# Redesigning a minibinder against a tail tube GTA-gp10-like protein

The target was a tail tube GTA-gp10-like protein from Hyphomicrobiales, and the binder was a 67-residue minibinder.

Target sequence: MSTLSVNGARGEVALRVGGVDLVIAAEIGRLAAVSTALECKSFIDLYQRLLGAEVAATMAAIQHLTVKGDAGQAVQELRLTDFTACKNAFTAALMHHVGEDAGKDAAVKEGETATKKSPSPSETG

Starting binder: ISMDEAADLVERLVNIMAETMRQGKMTPELERQLEALMREAKAKMTPELYRVFQRLAEDMLEEIFGN

Here is the predicted structure of the unmutated complex.
């Protein structure tokens, strides 16, 4: 039983590593910290390493993405059987933040006519 | 869809994008793989999750090509 609160609205995801309960979030600043620690060339490189179950990447993600729980102990207890749970949690956290940004972009489009990703002719004010 | 299946779909997407980045272009083979993956994701994911999956794909292509 996890006693840690999980705020799904903030993109928090529960993760159990070994016997340790954690809460993680894939906030951009935390992802940047993981990327820096691993010397990734891009977020795509970072995502590939995390989802490819690389040991160093998984350990760095546990250390930097954890918002609640004993990340250091979790790294010590990390076993090969934990990598699927880590991958799933990283994926859920990422998808939540991507979904949140999609909602923000919709709101921005509503109030703005500046060109962004779209070559859209709807620049008609 | 189970979290295992969703994670597998996302991993496959990231692998396609990583290869696209290494090649510097979306080859016909990579494009075919991406189209097949998006069809599979659409069939398996809820519409809400699929919309997020699409956004992730778009964000990675923007990272690769700058738009």

The site was mostly helical and combined two stretches of the target, one around I44, Y47 and L51, the other around T91, M95 and V98. The binder lay against them with helices 1 and 3. All structures and binding outcomes here were predicted by computer, not measured at the bench. Each round altered the running best, initially the starting binder.

## Round 1: D4->R/A7->G

D4->R/A7->G likely made a poorer binder than the running best. Arginine lost the hydrogen bond from the binder's D4 to the target's N88, and glycine only grazed the target's K87 and T91, where alanine had nestled. Glycine also tends to destabilize helices, which may have added to the cost.

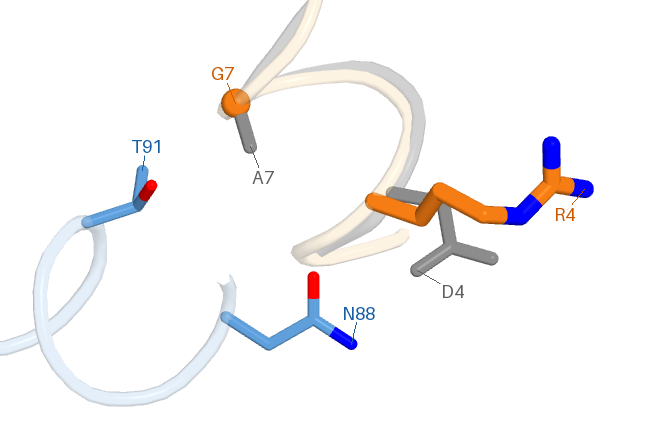
D4->R/A7->G near the target's N88 and T91, with the old binder overlaid on the new pose, old side chains gray, new ones orange and target residues blue. The close-ups each come from a single predicted structure, whose polar contacts are dashed; the description keeps to bonds found in a majority of the models.

## Round 2: D4->A

The complex with D4->A was likely no tighter or looser than with the running best. Alanine also gave up the hydrogen bond to the target's N88, so that bond seemed dispensable. Round 1's decline more plausibly came from the glycine or from arginine itself.

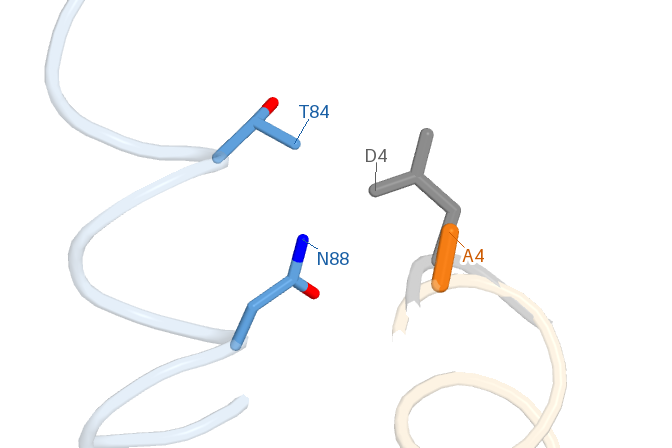
D4->A beside the target's T84 and N88.

## Round 3: F53->L/L56->W

The F53->L/L56->W variant was predicted to keep the affinity of the running best. Tryptophan retained leucine's contacts with the target's L94 and V98 and reached Y47 and M95 too, but the binder's position 53 let go of M95. Gain and loss may have cancelled, and neither change was kept.

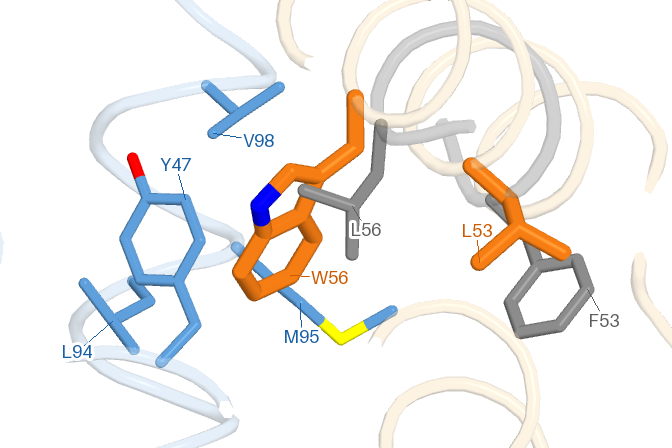
F53->L/L56->W with the target's Y47, L94, M95 and V98.

## Round 4: M3->F/M17->L

In silico, the M3->F/M17->L variant's affinity declined. Phenylalanine covered the target's N88, T91 and A92 as methionine had, while the binder's L17 largely withdrew from the target's I44. Methionine's longer reach may have mattered there, though the changes were not separated.

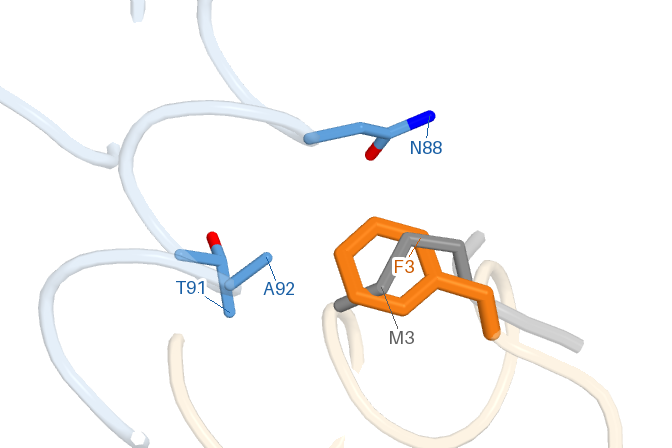
M3->F against the target's N88, T91 and A92.

## Round 5: V10->F/E62->D

Introducing V10->F/E62->D gave tighter predicted binding, and this became the running best. Phenylalanine kept valine's contacts with the target's T91 and M95 but left L51. The pose shifted, bringing the binder's L56 against the target's Y47. Binder position 62 had no lasting contact either way, so the large nonpolar ring was the likelier cause.

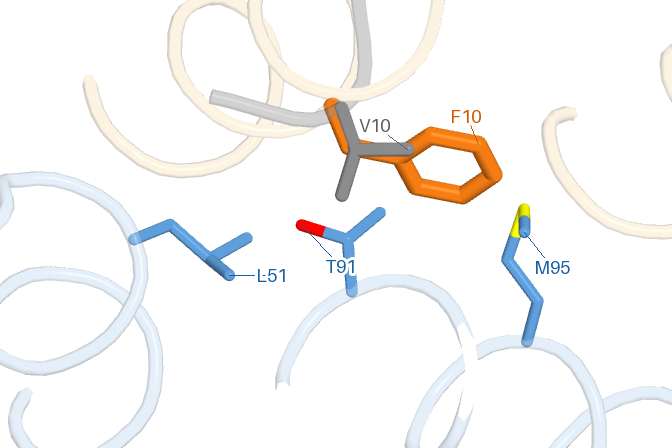
V10->F among the target's L51, T91 and M95.

## Round 6: L56->F/D59->K

L56->F/D59->K likely yielded a better binder, and both changes were carried forward. Phenylalanine lay against the target's Y47 and V98, as leucine had, perhaps filling the space more fully. The binder's D59 had lacked a steady partner, whereas lysine formed a salt bridge with the target's D101. Either could have helped.

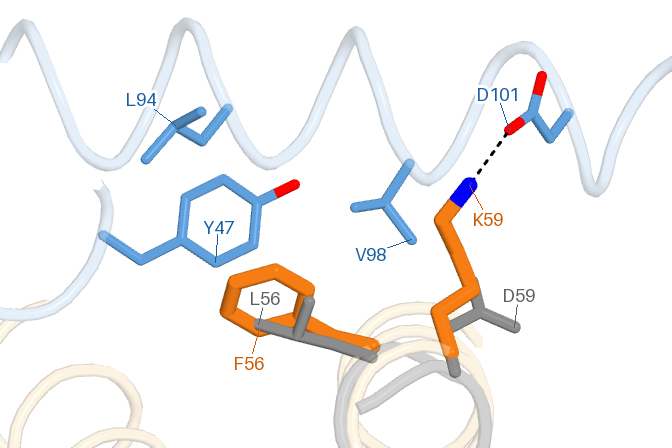
L56->F/D59->K with the target's Y47, L94, V98 and D101.

## Round 7: A6->I

The complex bearing A6->I was likely tighter, making this the new running best. Alanine had made no steady contact, but the longer isoleucine reached the target's M95. This change came alone, and it probably worked by covering more of that hydrophobic side chain.

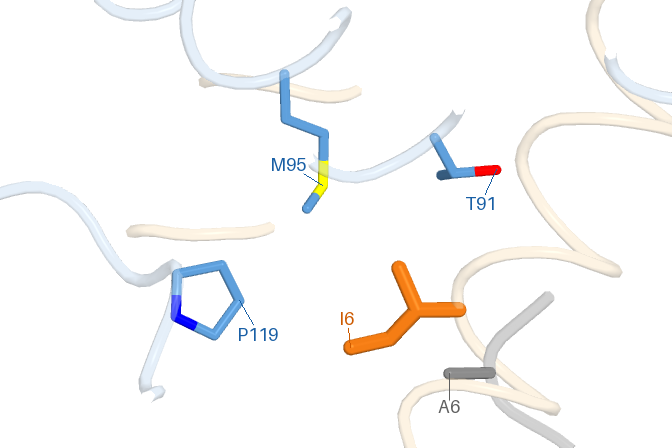
A6->I near the target's T91, M95 and P119.

## Round 8: E48->R

The E48->R variant was expected to hold its affinity and was not adopted. Neither side chain at this binder position engaged the target consistently, which probably explained why reversing the charge did so little.

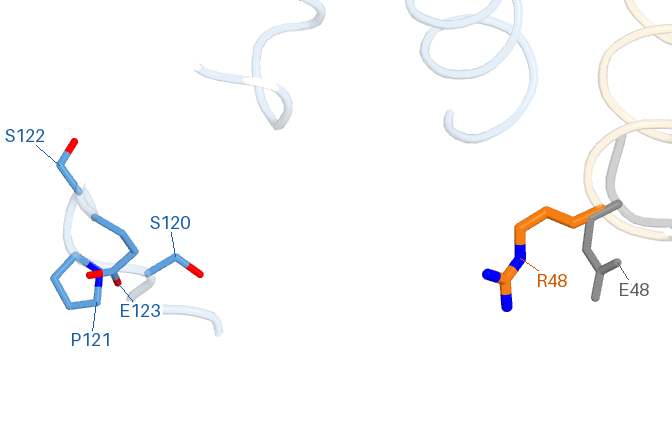
E48->R with the target's S120, P121, S122 and E123.

## Round 9: F10->H/M60->I

In silico, affinity fell sharply with F10->H/M60->I. Histidine still met the target's T91 and M95, and isoleucine still met I44 and Y47, but the binder's M3 lost the target's M95, and its V52 and R55 lost V98. A polar ring may have suited the hydrophobic patch poorly, or branched isoleucine may have fitted less well than flexible methionine.

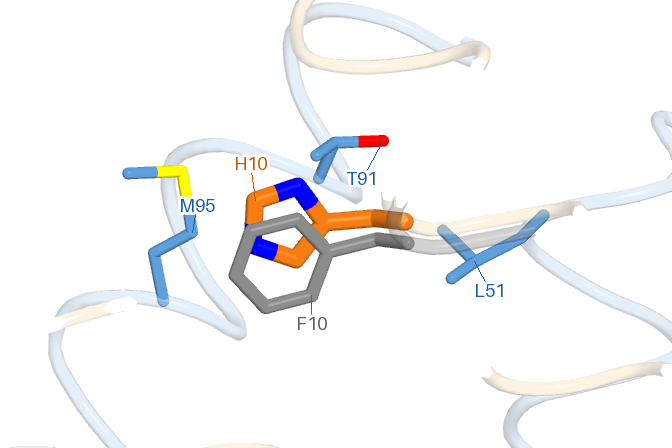
F10->H among the target's L51, T91 and M95.

## Round 10: A7->Y/E63->I

Introducing A7->Y/E63->I gave much looser predicted binding. Tyrosine traded the target's K87 for N88 and M95 while keeping T91. The pose shifted and the binder's M3 came off the target's N88, T91 and A92, suggesting that the ring crowded it out. Isoleucine also removed the hydrogen bond from the binder's E63 to the backbone of the target's F43.

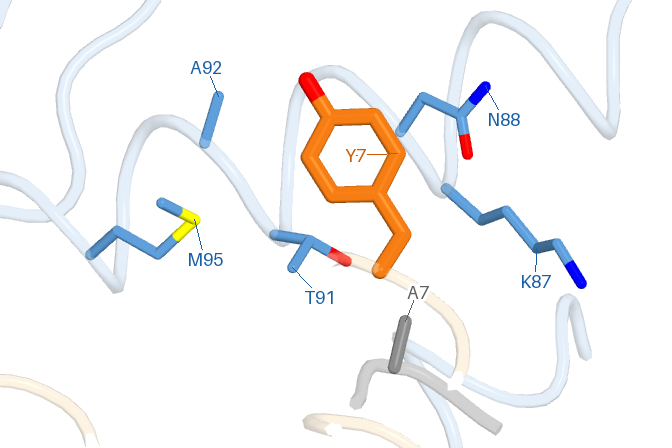
A7->Y with the target's K87, N88, T91, A92 and M95.

## Round 11: E11->Q/L49->Q

E11->Q/L49->Q was likely on par with the running best, which stayed in place. The binder's Q11 replaced a salt bridge to the target's K87 with hydrogen bonds to K87 and the L51 backbone, apparently a fair exchange. The binder's Q49 leaned more firmly on the target's M95, while its M3 lost that contact.

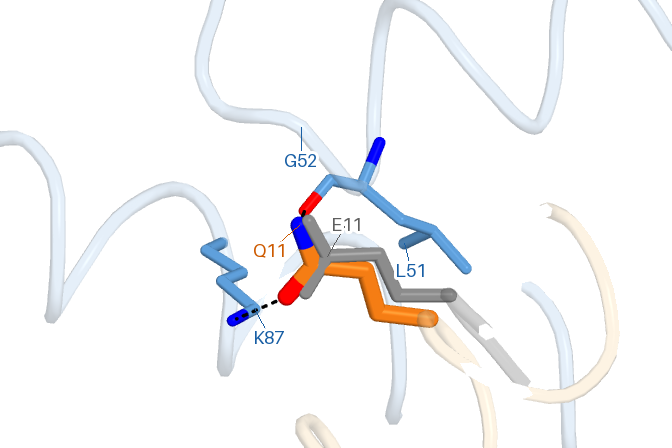
E11->Q beside the target's L51, G52 and K87.

## Round 12: V52->T/K59->L

The complex with V52->T/K59->L was likely about as tight as before, and the pair was not kept. In a shifted pose, threonine held the target's M95 but lost V98, and leucine gave up the salt bridge to the target's D101. That bridge therefore looked optional, although a new contact between the binder's E63 and the target's F43 may have compensated.

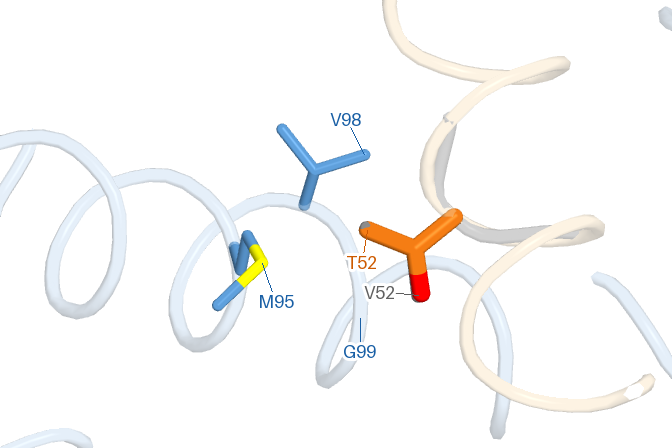
V52->T near the target's M95, V98 and G99, with the old binder overlaid on the new pose.

## Round 13: F10->I/I64->L

The F10->I/I64->L variant was predicted to lose a great deal of affinity. The binder's I10 touched the target's L51, T91 and M95, much as the original valine had, and its L64 stayed on the target's I44. The binder's M3 slipped off the target's M95, but the contacts hardly explained so large a drop. Together with rounds 5 and 9, it suggested a preference for phenylalanine at position 10.

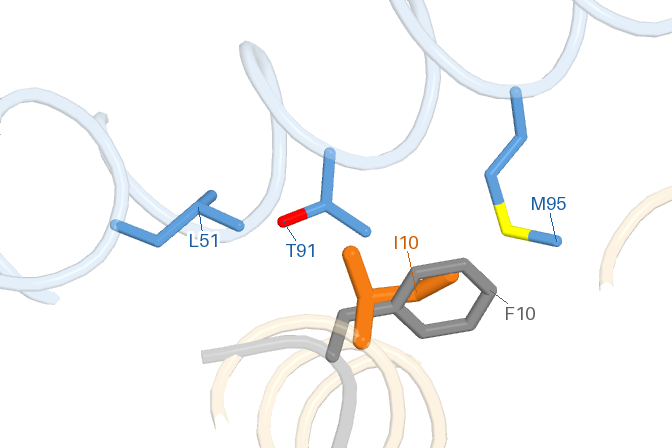
F10->I among the target's L51, T91 and M95.

## Round 14: M60->I/E63->I

In silico, the M60->I/E63->I variant's affinity declined steeply. The binder's I60 preserved contact with the target's I44 and Y47, but its I63 could not hydrogen bond to the F43 backbone and only brushed I44. Each change had already appeared in a much weaker predicted binder, yet neither was tried alone.

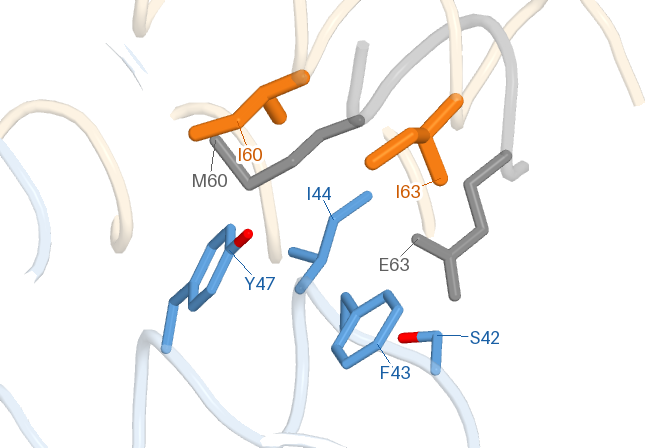
M60->I/E63->I with the target's S42, F43, I44 and Y47.

## Round 15: Q54->E

Introducing Q54->E left predicted binding steady and the running best unchanged. This binder position had no stable target contact before or after, so the added charge probably had little to act on.

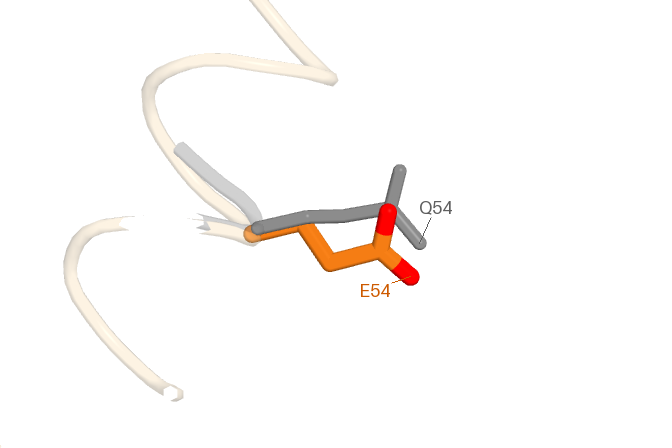
Q54->E, with no target residue close enough to draw.

## Round 16: M21->Y

M21->Y likely made a binder comparable to the running best and was not retained. Tyrosine rested on the target's S42 and I44 just as methionine had, suggesting that this end of the interface accepted a ring without rewarding it.

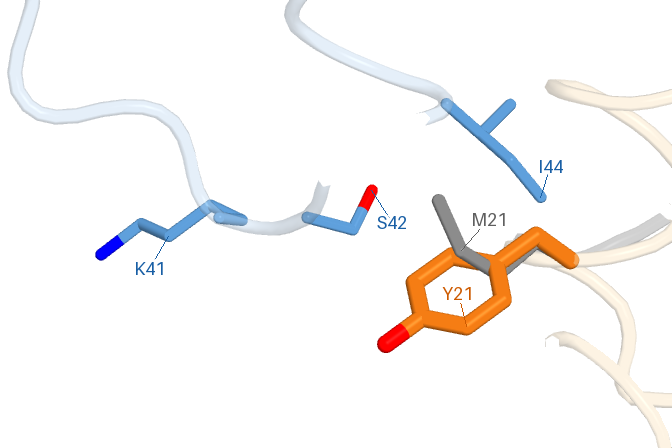
M21->Y near the target's K41, S42 and I44, with the old binder overlaid on the new pose.

## Round 17: V14->T/F56->L

The complex bearing V14->T/F56->L was likely looser. Threonine still touched the target's Y47 and Q48, and leucine its Y47 and V98, so no lost contact explained the result. Both changes reduced the nonpolar surface offered to Y47, a possible cause consistent with phenylalanine having helped in round 6.

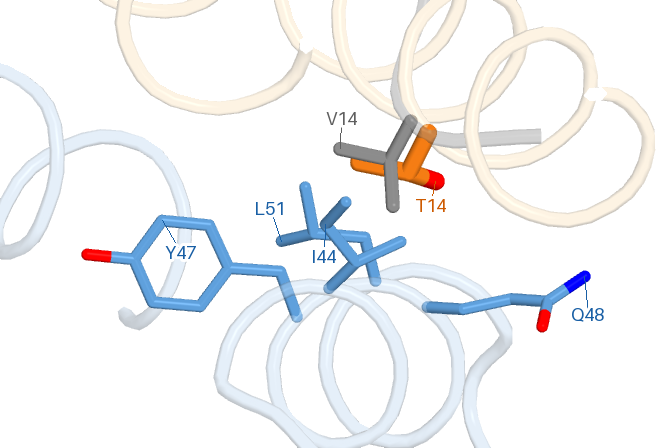
V14->T with the target's I44, Y47, Q48 and L51.

## The final design

The best design came from round 7 and carried A6->I/V10->F/L56->F/D59->K/E62->D. It was predicted to bind far better than the starting binder, with a confidently modelled interface.

Final binder: ISMDEIADLFERLVNIMAETMRQGKMTPELERQLEALMREAKAKMTPELYRVFQRFAEKMLDEIFGN

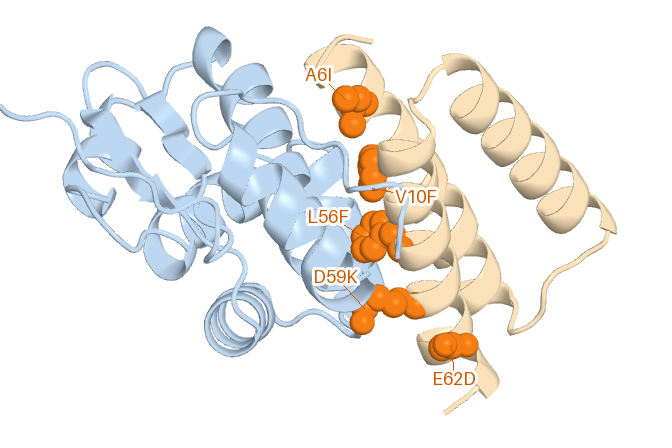
The final complex, with the target pale blue, the binder pale orange and the side chains that differ from the start as orange spheres.

## What this target wants

The predictions favored hydrophobic coverage of both target stretches. On the binder, that meant isoleucine at 6 and phenylalanine at 10 against the target's M95, and phenylalanine at 56 against its Y47 and V98. Only I6 showed a gain on its own. Small alanine suited binder position 7, while nonpolar M3, V14, M60 and I64 completed the surface.

Among the binder's polar residues, E63 looked worth keeping for its bond to the target's F43 backbone. Position 11 accepted glutamate or glutamine, and the bonds from D4 and K59 appeared optional. Charge changes at 48 and 54 did little.

The modelled losses, all from paired changes, argued against glycine or tyrosine at binder position 7, histidine or isoleucine at 10, isoleucine at 60 or 63, and less hydrophobic surface against the target's Y47.